How do you grip a patch of greasy side chains that is interlaced with polar groups and bordered by charges of both signs? That is the problem posed by this site on a bacterial HesB/YadR/YfhF-family protein. Its strands and a neighboring helix present leucines, isoleucines and aromatic rings, with lysines, acids and backbone hydrogen-bonding groups close by.

The target sequence is: MIITDEAKKILEEAFVSNDCDCLKATLQKSCCGTSLVFYLGKLEDGDEPVSINGISVLMEDDVRKRAESVTITVENGELAIHDDASSGCC

The starting binder is an antibody Fv: VH: QVQLVQSGAEVKKPGASVKVSCKAFGYTFFGEYIHWVRQAPGQGLEWVGWIRLSYGKTNYAQKFQGRVTMTRDTSISTAYMELSRLRSDDTAVYYCARTTMFVPSAGIWGQGTMVTVSS VL: DIQMTQSPSSVSASVGDRVTIACRASESINELLNWYQQRPGKAPQLLIYAADQLKSGVPSRFSGSGSGTDFTLTINSLQPEDFATYYCQQYFINSTTFGGGTKLEIK

Computed backbone of the complex, before any changes:
Amino acid sequence: MIITDEAKKILEEAFVSNDCDCLKATLQKSCCGTSLVFYLGKLEDGDEPVSINGISVLMEDDVRKRAESVTITVENGELAIHDDASSGCC
Amino acid sequence: QVQLVQSGAEVKKPGASVKVSCKAFGYTFFGEYIHWVRQAPGQGLEWVGWIRLSYGKTNYAQKFQGRVTMTRDTSISTAYMELSRLRSDDTAVYYCARTTMFVPSAGIWGQGTMVTVSS
Amino acid sequence: DIQMTQSPSSVSASVGDRVTIACRASESINELLNWYQQRPGKAPQLLIYAADQLKSGVPSRFSGSGSGTDFTLTINSLQPEDFATYYCQQYFINSTTFGGGTKLEIK
């Protein structure tokens, strides 16, 4: 998983604005299979986040493996997710 | 601080169309979605659909396919919902609500627009 | 579409009571569930996101729990301002649905 420097800056601003301190990810079943869902949250005692470009990211092991090909970047001034393993069906 | 301000109440006859606006104040770099949610008098919340402001992509609830059109004008940060072939059971308050790619919960709602459909 | 079944449809309780509201999804939605409060004549307000994450500024007497298909909103020590209708909402990449609502009335 890659977070670009531009995406990092936007994420850090979003943490302040939303009173959050981490990026969370989960897998959700969809019409095309499974999809990654990212959302902001707060770390709790016992959480084991990974640091990616200085951003705390909390994921279960299976989610982490699925997210290996993901890049979080900025396109046209907005956050964008590139996921090479995505089917693109939905 | 992000705010959503909606257009005023509308009274329509059956068979007409209505177009409600939702103007966003404030800006984030997250890629915004505007959801439309309606509520008939005394009833629960019903999701109509969303539009992604940056790309104009839409997704409508099955019930509204073919009758609803969502558009936006990014130069004025405004989303629109148009509902055609109105019937009396379309009488409801129509809310817009904002989510983003990484904040998929609607913490920001418009004030609501009452649409009354009566003969 | 994912169906959200909310229960009870209404509850009557006294100030200081503990109230529990349930929400069930027709299929697993992991933790991707929000809780909203709606007072009469007002827009809904977000209370809890991601099943158990309290929105900033929401009183700590509100809590959420659950994962998968079964979710609960709890109000510990009900206050007069908590008279409202409460909605769960599943959110998904492409679509979302609301539960039918639970109207909370004071005795």

All structures and changes in binding here are predicted, not measured. Numbering runs sequentially along each chain rather than by an antibody scheme. Binder residues are marked heavy or light, and each candidate is made from and compared with the parent sequence, the best design so far.

For binding to the target, is light Y91R an upgrade or a downgrade? Neither; it is predicted to be a sideways move. Light Tyr91, in CDR-L3, only grazes target Gln28, while the arginine hydrogen-bonds to it through its own backbone. Elsewhere, light Tyr49 gains a hydrogen bond, but heavy Phe102 loses contact with target Leu11 and Leu40. Gains and losses may cancel, and the parent sequence stays.

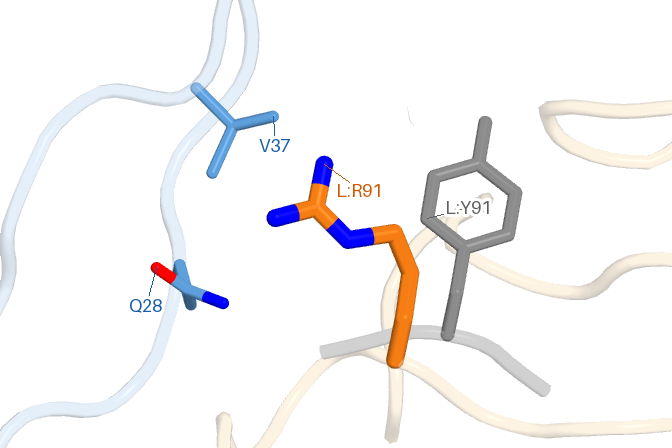
Light Y91R beside target Gln28 and Val37, with the old side chain in gray, the new one in orange and target residues in blue. In every panel, a dashed line is a polar contact in that particular model; the discussion ignores those that don't recur across predictions.

What does heavy V103H do to the strength of the complex? It is predicted to weaken it. Heavy Val103, in CDR-H3, rests against target Leu40. Histidine meets target Asn18 instead, and neighboring heavy Pro104 loses its contact with target Tyr39. Trading a hydrophobic partner for a polar one seems a poor bargain, so valine remains.

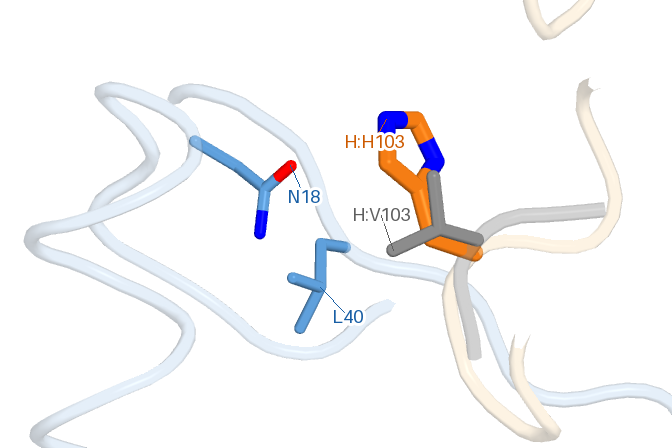
Heavy V103H with target Asn18 and Leu40.

Suppose heavy P104G were introduced. What would happen to binding? It would be expected to weaken sharply. Heavy Pro104 lies against target Tyr39, and with glycine there, no reliable bound arrangement emerges. Glycine removes the ring and frees a backbone that proline restrains, so CDR-H3 may lose both a contact surface and its shape. The change is dropped.

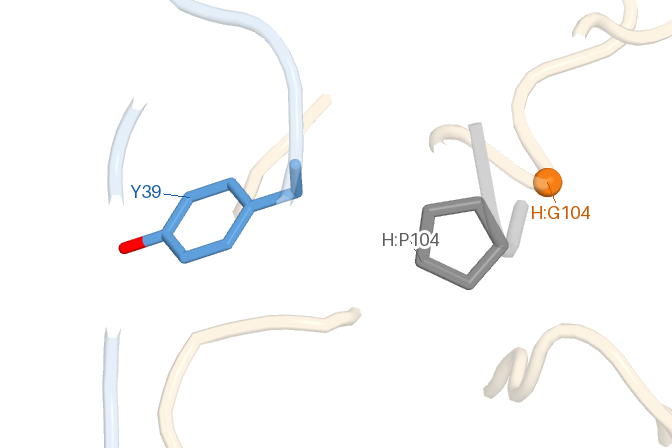
Heavy P104G with target Tyr39.

Is the effect of heavy R52G/V103Y with light L32W enhancing, neutral or detrimental? Strongly detrimental to predicted affinity. In the parent sequence, heavy Arg52 of CDR-H2 brushes target Glu78 and Leu79, heavy Val103 touches target Leu40, and light Leu32 of CDR-L1 nestles among target Thr26, Gln28, Val37 and Tyr39. The candidate cannot be placed on the target with confidence and is set aside. The larger aromatic rings may crowd the interface, but no single change can be blamed.

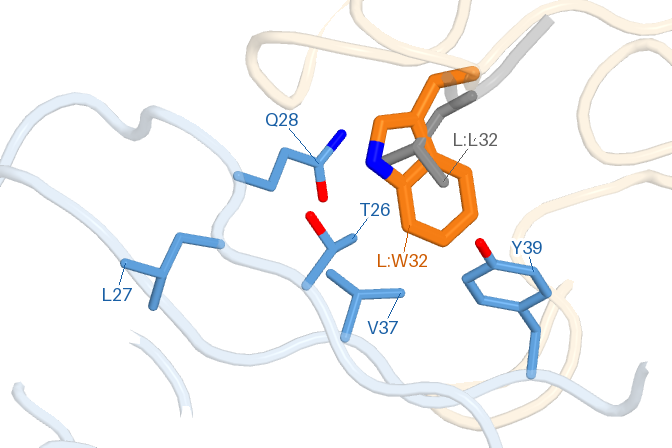
Light L32W with target Thr26, Leu27, Gln28, Val37 and Tyr39.

Is the interaction likely to be reinforced by light S56D? No, the prediction is that it is undermined. Light Ser56, in CDR-L2, sits just within reach of target Asp19. Aspartate presses against that residue, bringing negative charges together. Repulsion probably outweighs the added contact, and serine is kept.

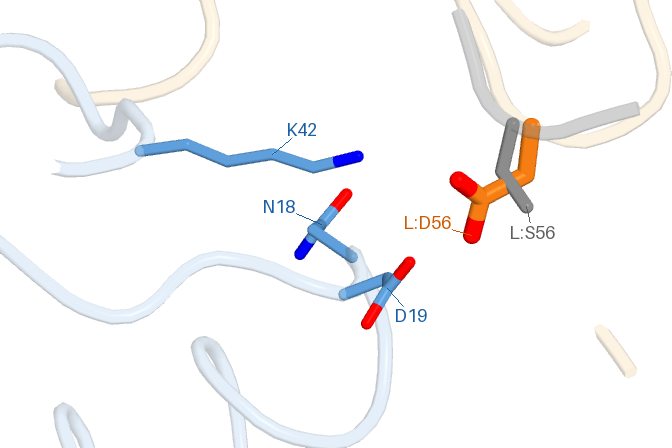
Light S56D with target Asn18, Asp19 and Lys42.

Does heavy G31Y/F102I with light F92S weaken or strengthen the association? It greatly weakens the modelled association. Heavy Phe102 normally reaches into a hydrophobic cluster of target Leu11, Leu23, Phe38, Leu40, Ile72, Leu79 and Ile81, and its backbone pairs with that of target Leu40. Heavy Gly31 skims target Glu78, and light Phe92 leans on target Gln28. The candidate yields no dependable complex and is discarded. Losing the deeply seated ring is a plausible cause, though the other changes may contribute.

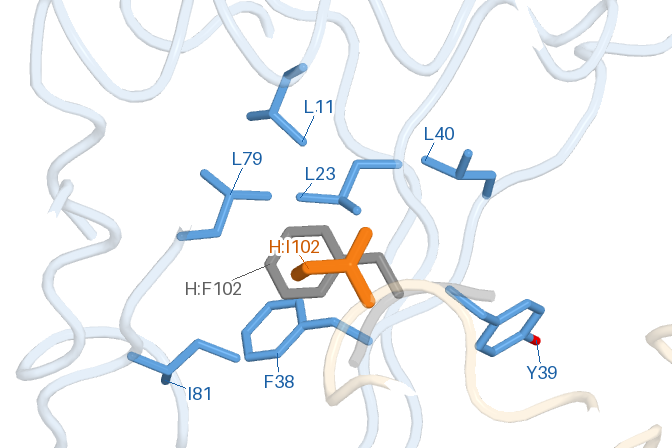
Heavy F102I with target Leu11, Leu23, Phe38, Tyr39, Leu40, Leu79 and Ile81.

Is heavy M101I a step up or a step down? Neither, as predicted binding holds level. Heavy Met101, in CDR-H3, touches target Ile81, and isoleucine extends that contact to target Leu79 and Ala80. The light chain also gains hydrogen bonds, but heavy Phe102 no longer nestles against target Leu40, and light Leu32 leaves target Tyr39. The interface seems rearranged without net benefit, so methionine stays.

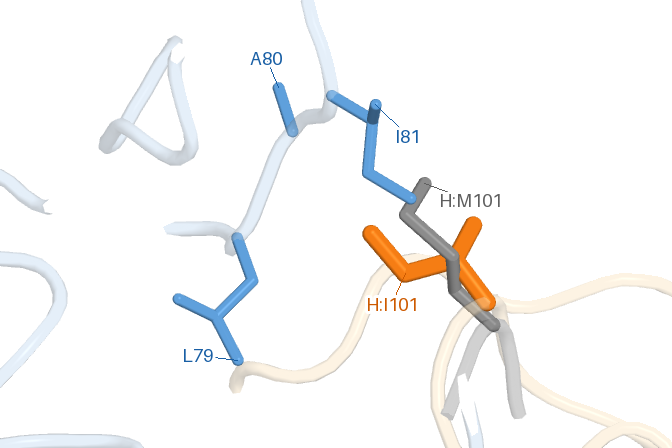
Heavy M101I with target Leu79, Ala80 and Ile81.

What does light E31R do to the strength of the complex? It lowers the computed strength. Light Glu31, in CDR-L1, fits against target Thr26 and Tyr39 and hydrogen-bonds to the tyrosine. Arginine finds no lasting contact. Longer and oppositely charged, it probably cannot fill the carboxylate's role as a hydrogen-bond acceptor, and glutamate is retained.

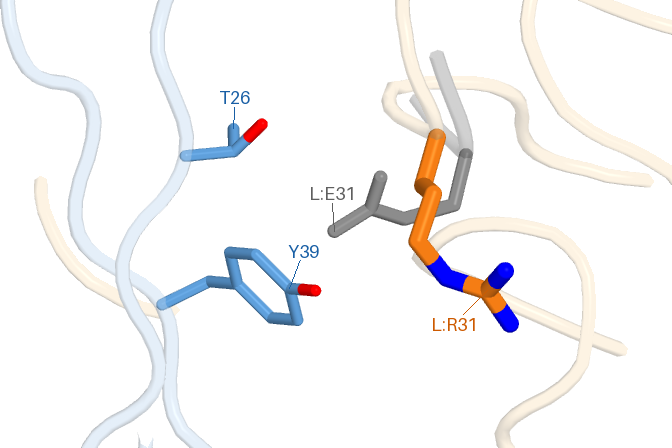
Light E31R with target Thr26 and Tyr39.

If light F92Y were introduced, what would happen to binding? Little change is expected. Light Phe92, in CDR-L3, rests on target Gln28. Tyrosine keeps that contact, adds a hydrogen bond from its backbone and reaches target Lys29, while light Leu32 loses touch with target Tyr39. The exchange appears roughly even, and the parent sequence stands.

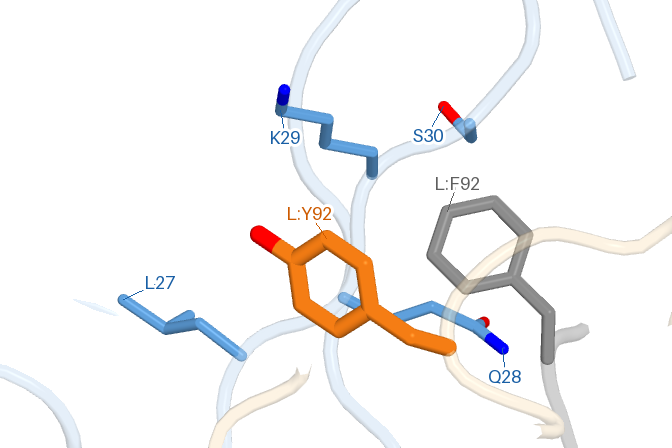
Light F92Y with target Leu27, Gln28, Lys29 and Ser30.

How should heavy F30L be classified: enhancing, neutral or detrimental? Enhancing, by prediction. At this CDR-H1 position, phenylalanine and leucine both contact target Ala14, on the helix, and Leu79, on a strand. The new contact is elsewhere, between heavy Met101 and target Ala80. The smaller leucine may let the heavy loops settle more comfortably, though the contacts explain the gain only in part. Heavy F30L joins the parent sequence.

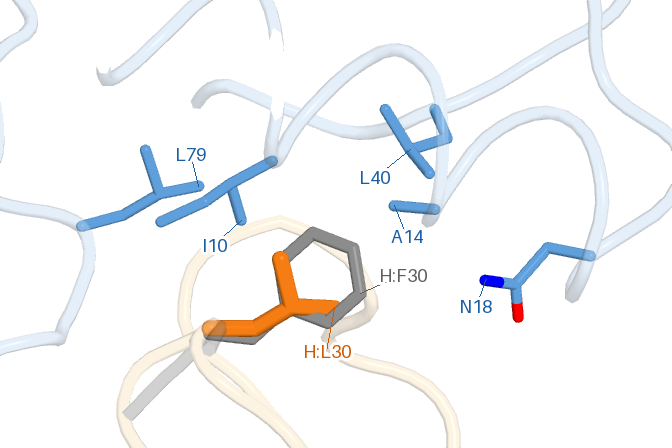
Heavy F30L with target Ile10, Ala14, Asn18, Leu40 and Leu79.

Is heavy G31I/F102V with light A50M likely to reinforce the interaction? No, it is predicted to undermine it severely. The changes add bulk at heavy Gly31, near target Glu78, and at light Ala50, which sits against target Tyr39, while shrinking heavy Phe102. No trustworthy binding geometry results, and the candidate is dropped. Valine may be too small for the target's hydrophobic cluster, but its effect cannot be separated from possible crowding at the other positions.

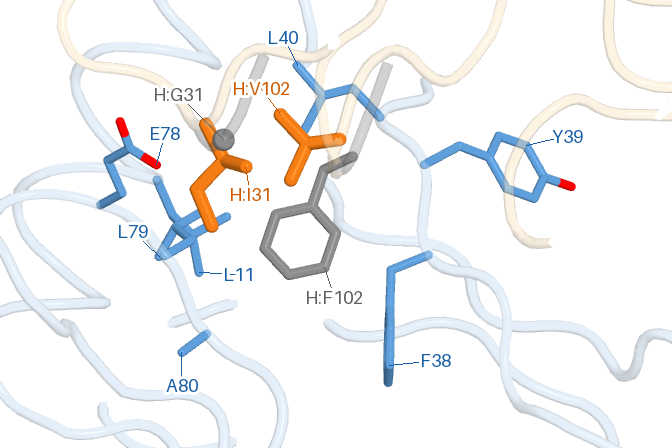
Heavy G31I/F102V with target Leu11, Phe38, Tyr39, Leu40, Glu78, Leu79 and Ala80.

Does light Q53E/F92N/N94E weaken or strengthen the association? It strengthens it in the prediction. Light Gln53, in CDR-L2, hydrogen-bonds to target Glu44. Glutamate instead forms a salt bridge with target Lys24, lies against target Gly41 and bonds to the backbone of target Lys42. In CDR-L3, light Phe92 has no stable contact in the current parent sequence, whereas asparagine meets target Gln28. Light Asn94 only grazes target Cys31 and Cys90, while glutamate settles against target Ser30 and Cys31 and bonds to the latter's backbone.

Light Glu31 and Tyr49 also gain hydrogen bonds, although heavy Phe102 gives up target Leu11. The new carboxylates plausibly help because they find complementary partners, a lysine and backbone donors. Credit belongs to the set, and all three changes are carried forward.

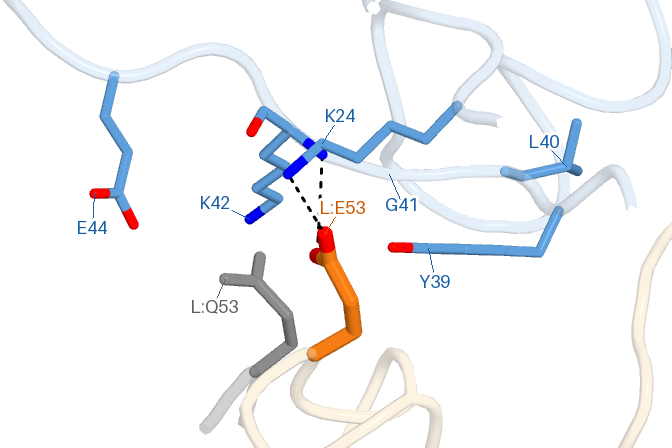
Light Q53E with target Lys24, Tyr39, Leu40, Gly41, Lys42 and Glu44.

Is light Y91F an upgrade or a downgrade for binding? Neither; the computed result is about the same. Light Tyr91 now hydrogen-bonds to target Gln28 through its backbone, and phenylalanine does likewise. Such a bond needs no hydroxyl, which may be why both this change and the earlier arginine are tolerated. Tyrosine stays.

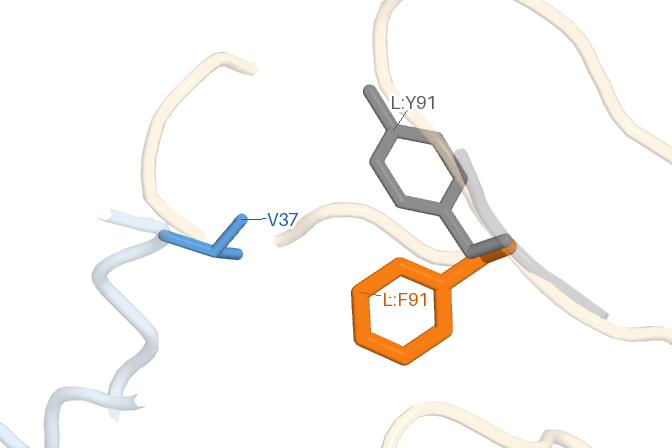
Light Y91F with target Val37.

What does heavy F29I/S54N with light A50K do to the complex? It weakens predicted binding by a wide margin. Heavy Ile29 preserves phenylalanine's contacts with target Ile10 and Leu79, and heavy Asn54 preserves serine's hydrogen bond to target Glu78. Light Lys50 trades alanine's contact with target Tyr39 for a bond to the backbone of target Leu40.

Heavy CDR-H3 gains some contacts, but light Asn30 and Glu31 lose hydrogen bonds to target Leu27 and Thr26, respectively, and heavy Leu30 leaves target Leu79. A long, charged lysine may disturb the light chain's fit, although this candidate does not isolate it. None of the changes is kept.

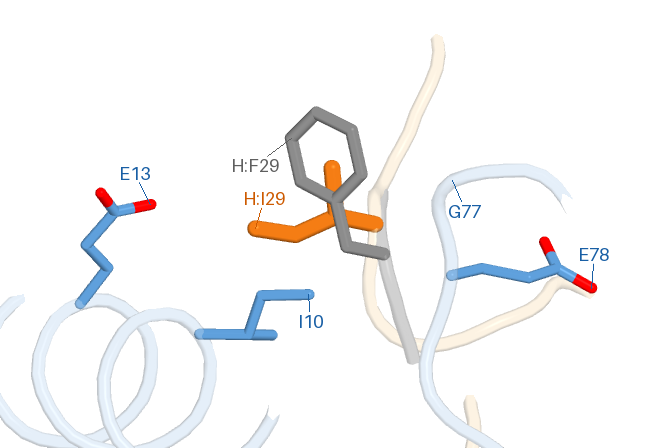
Heavy F29I with target Ile10, Glu13, Gly77 and Glu78.

Suppose the binder carried light T96I. What would become of its binding? The prediction shows hardly any difference. Neither threonine nor isoleucine at this CDR-L3 position holds a contact with the target. Light Asn92 gains a hydrogen bond and light Ser56 loses a contact, apparently to no net effect, so the parent sequence is unchanged.

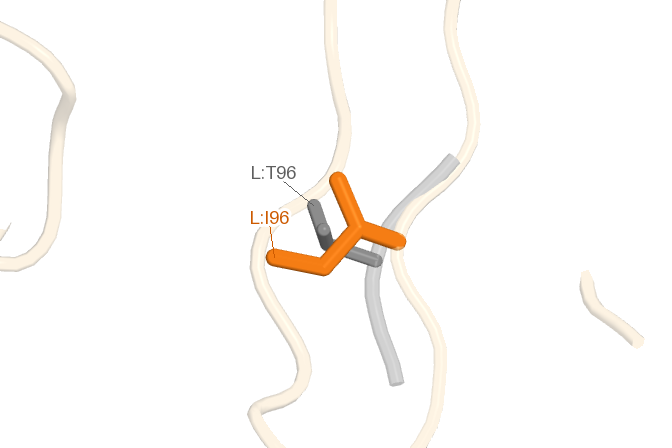
Light T96I, with no target residue close enough to be drawn.

Is heavy V103I enhancing, neutral or detrimental? Enhancing, for modelled affinity. Isoleucine keeps valine's contact with target Leu40 and also reaches target Asn18, while light Asn92 gains a hydrogen bond to the backbone of target Lys29. Histidine, tried on an earlier parent sequence, also reaches target Asn18 but lets go of the leucine. An extra aliphatic carbon seems enough to span both, and the change is adopted.

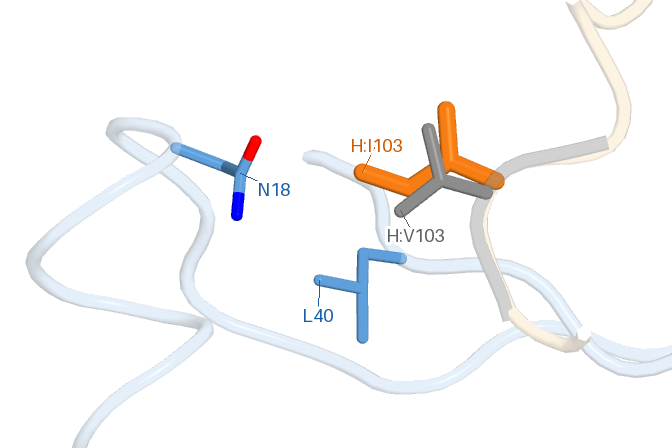
Heavy V103I with target Asn18 and Leu40.

Is the interaction likely to be reinforced by heavy F29S? No, it is expected to stay much as it is. Heavy Phe29, in CDR-H1, touches target Ile10 and pairs backbone to backbone with target Leu79. Serine does both and adds a hydrogen bond to the backbone of target Gly77, which may offset the loss of the ring. Phenylalanine remains.

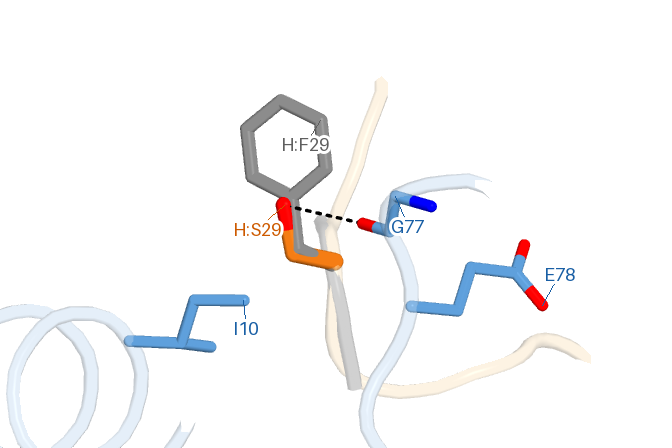
Heavy F29S with target Ile10, Gly77 and Glu78.

The best design overall combines heavy F30L/V103I with light Q53E/F92N/N94E. It is predicted to bind far better than the starting antibody, and its interface is modelled with confidence.

Its sequence is: VH: QVQLVQSGAEVKKPGASVKVSCKAFGYTFLGEYIHWVRQAPGQGLEWVGWIRLSYGKTNYAQKFQGRVTMTRDTSISTAYMELSRLRSDDTAVYYCARTTMFIPSAGIWGQGTMVTVSS VL: DIQMTQSPSSVSASVGDRVTIACRASESINELLNWYQQRPGKAPQLLIYAADELKSGVPSRFSGSGSGTDFTLTINSLQPEDFATYYCQQYNIESTTFGGGTKLEIK

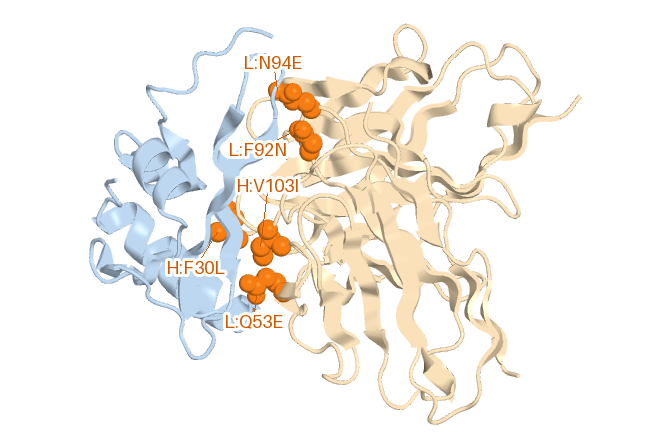
The whole final complex, with the target in pale blue, the binder in pale orange and the side chains that differ from the start as orange spheres.

So what does this target want from a binder? The predictions favor a closely fitted hydrophobic center supplied by the heavy chain. Heavy Phe102 sits in the target's nonpolar cluster, heavy Ile103 spans target Leu40 and Asn18, and heavy Pro104 rests on target Tyr39. Leucine is preferred to phenylalanine at heavy position 30. Alongside them, heavy Tyr27, Arg52 and Ser54 surround target Glu78 with polar partners.

On the light chain, the predictions favor acids that have suitable partners: Glu31 facing target Thr26 and Tyr39, Glu53 facing target Lys24, and Glu94 facing the backbone of target Cys31. The last two are supported only as a set with light Asn92. Light Leu32 and Ala50 provide compact nonpolar contacts. Heavy positions 29 and 101 and light positions 91 and 96 tolerate the changes tried there alone.

The predictions argue against an acid beside target Asp19, arginine at light position 31, histidine at heavy position 103 and glycine at heavy position 104. Shrinking heavy Phe102 or enlarging light Leu32 or Ala50 also looks risky, although that evidence comes only from candidates carrying several changes at once.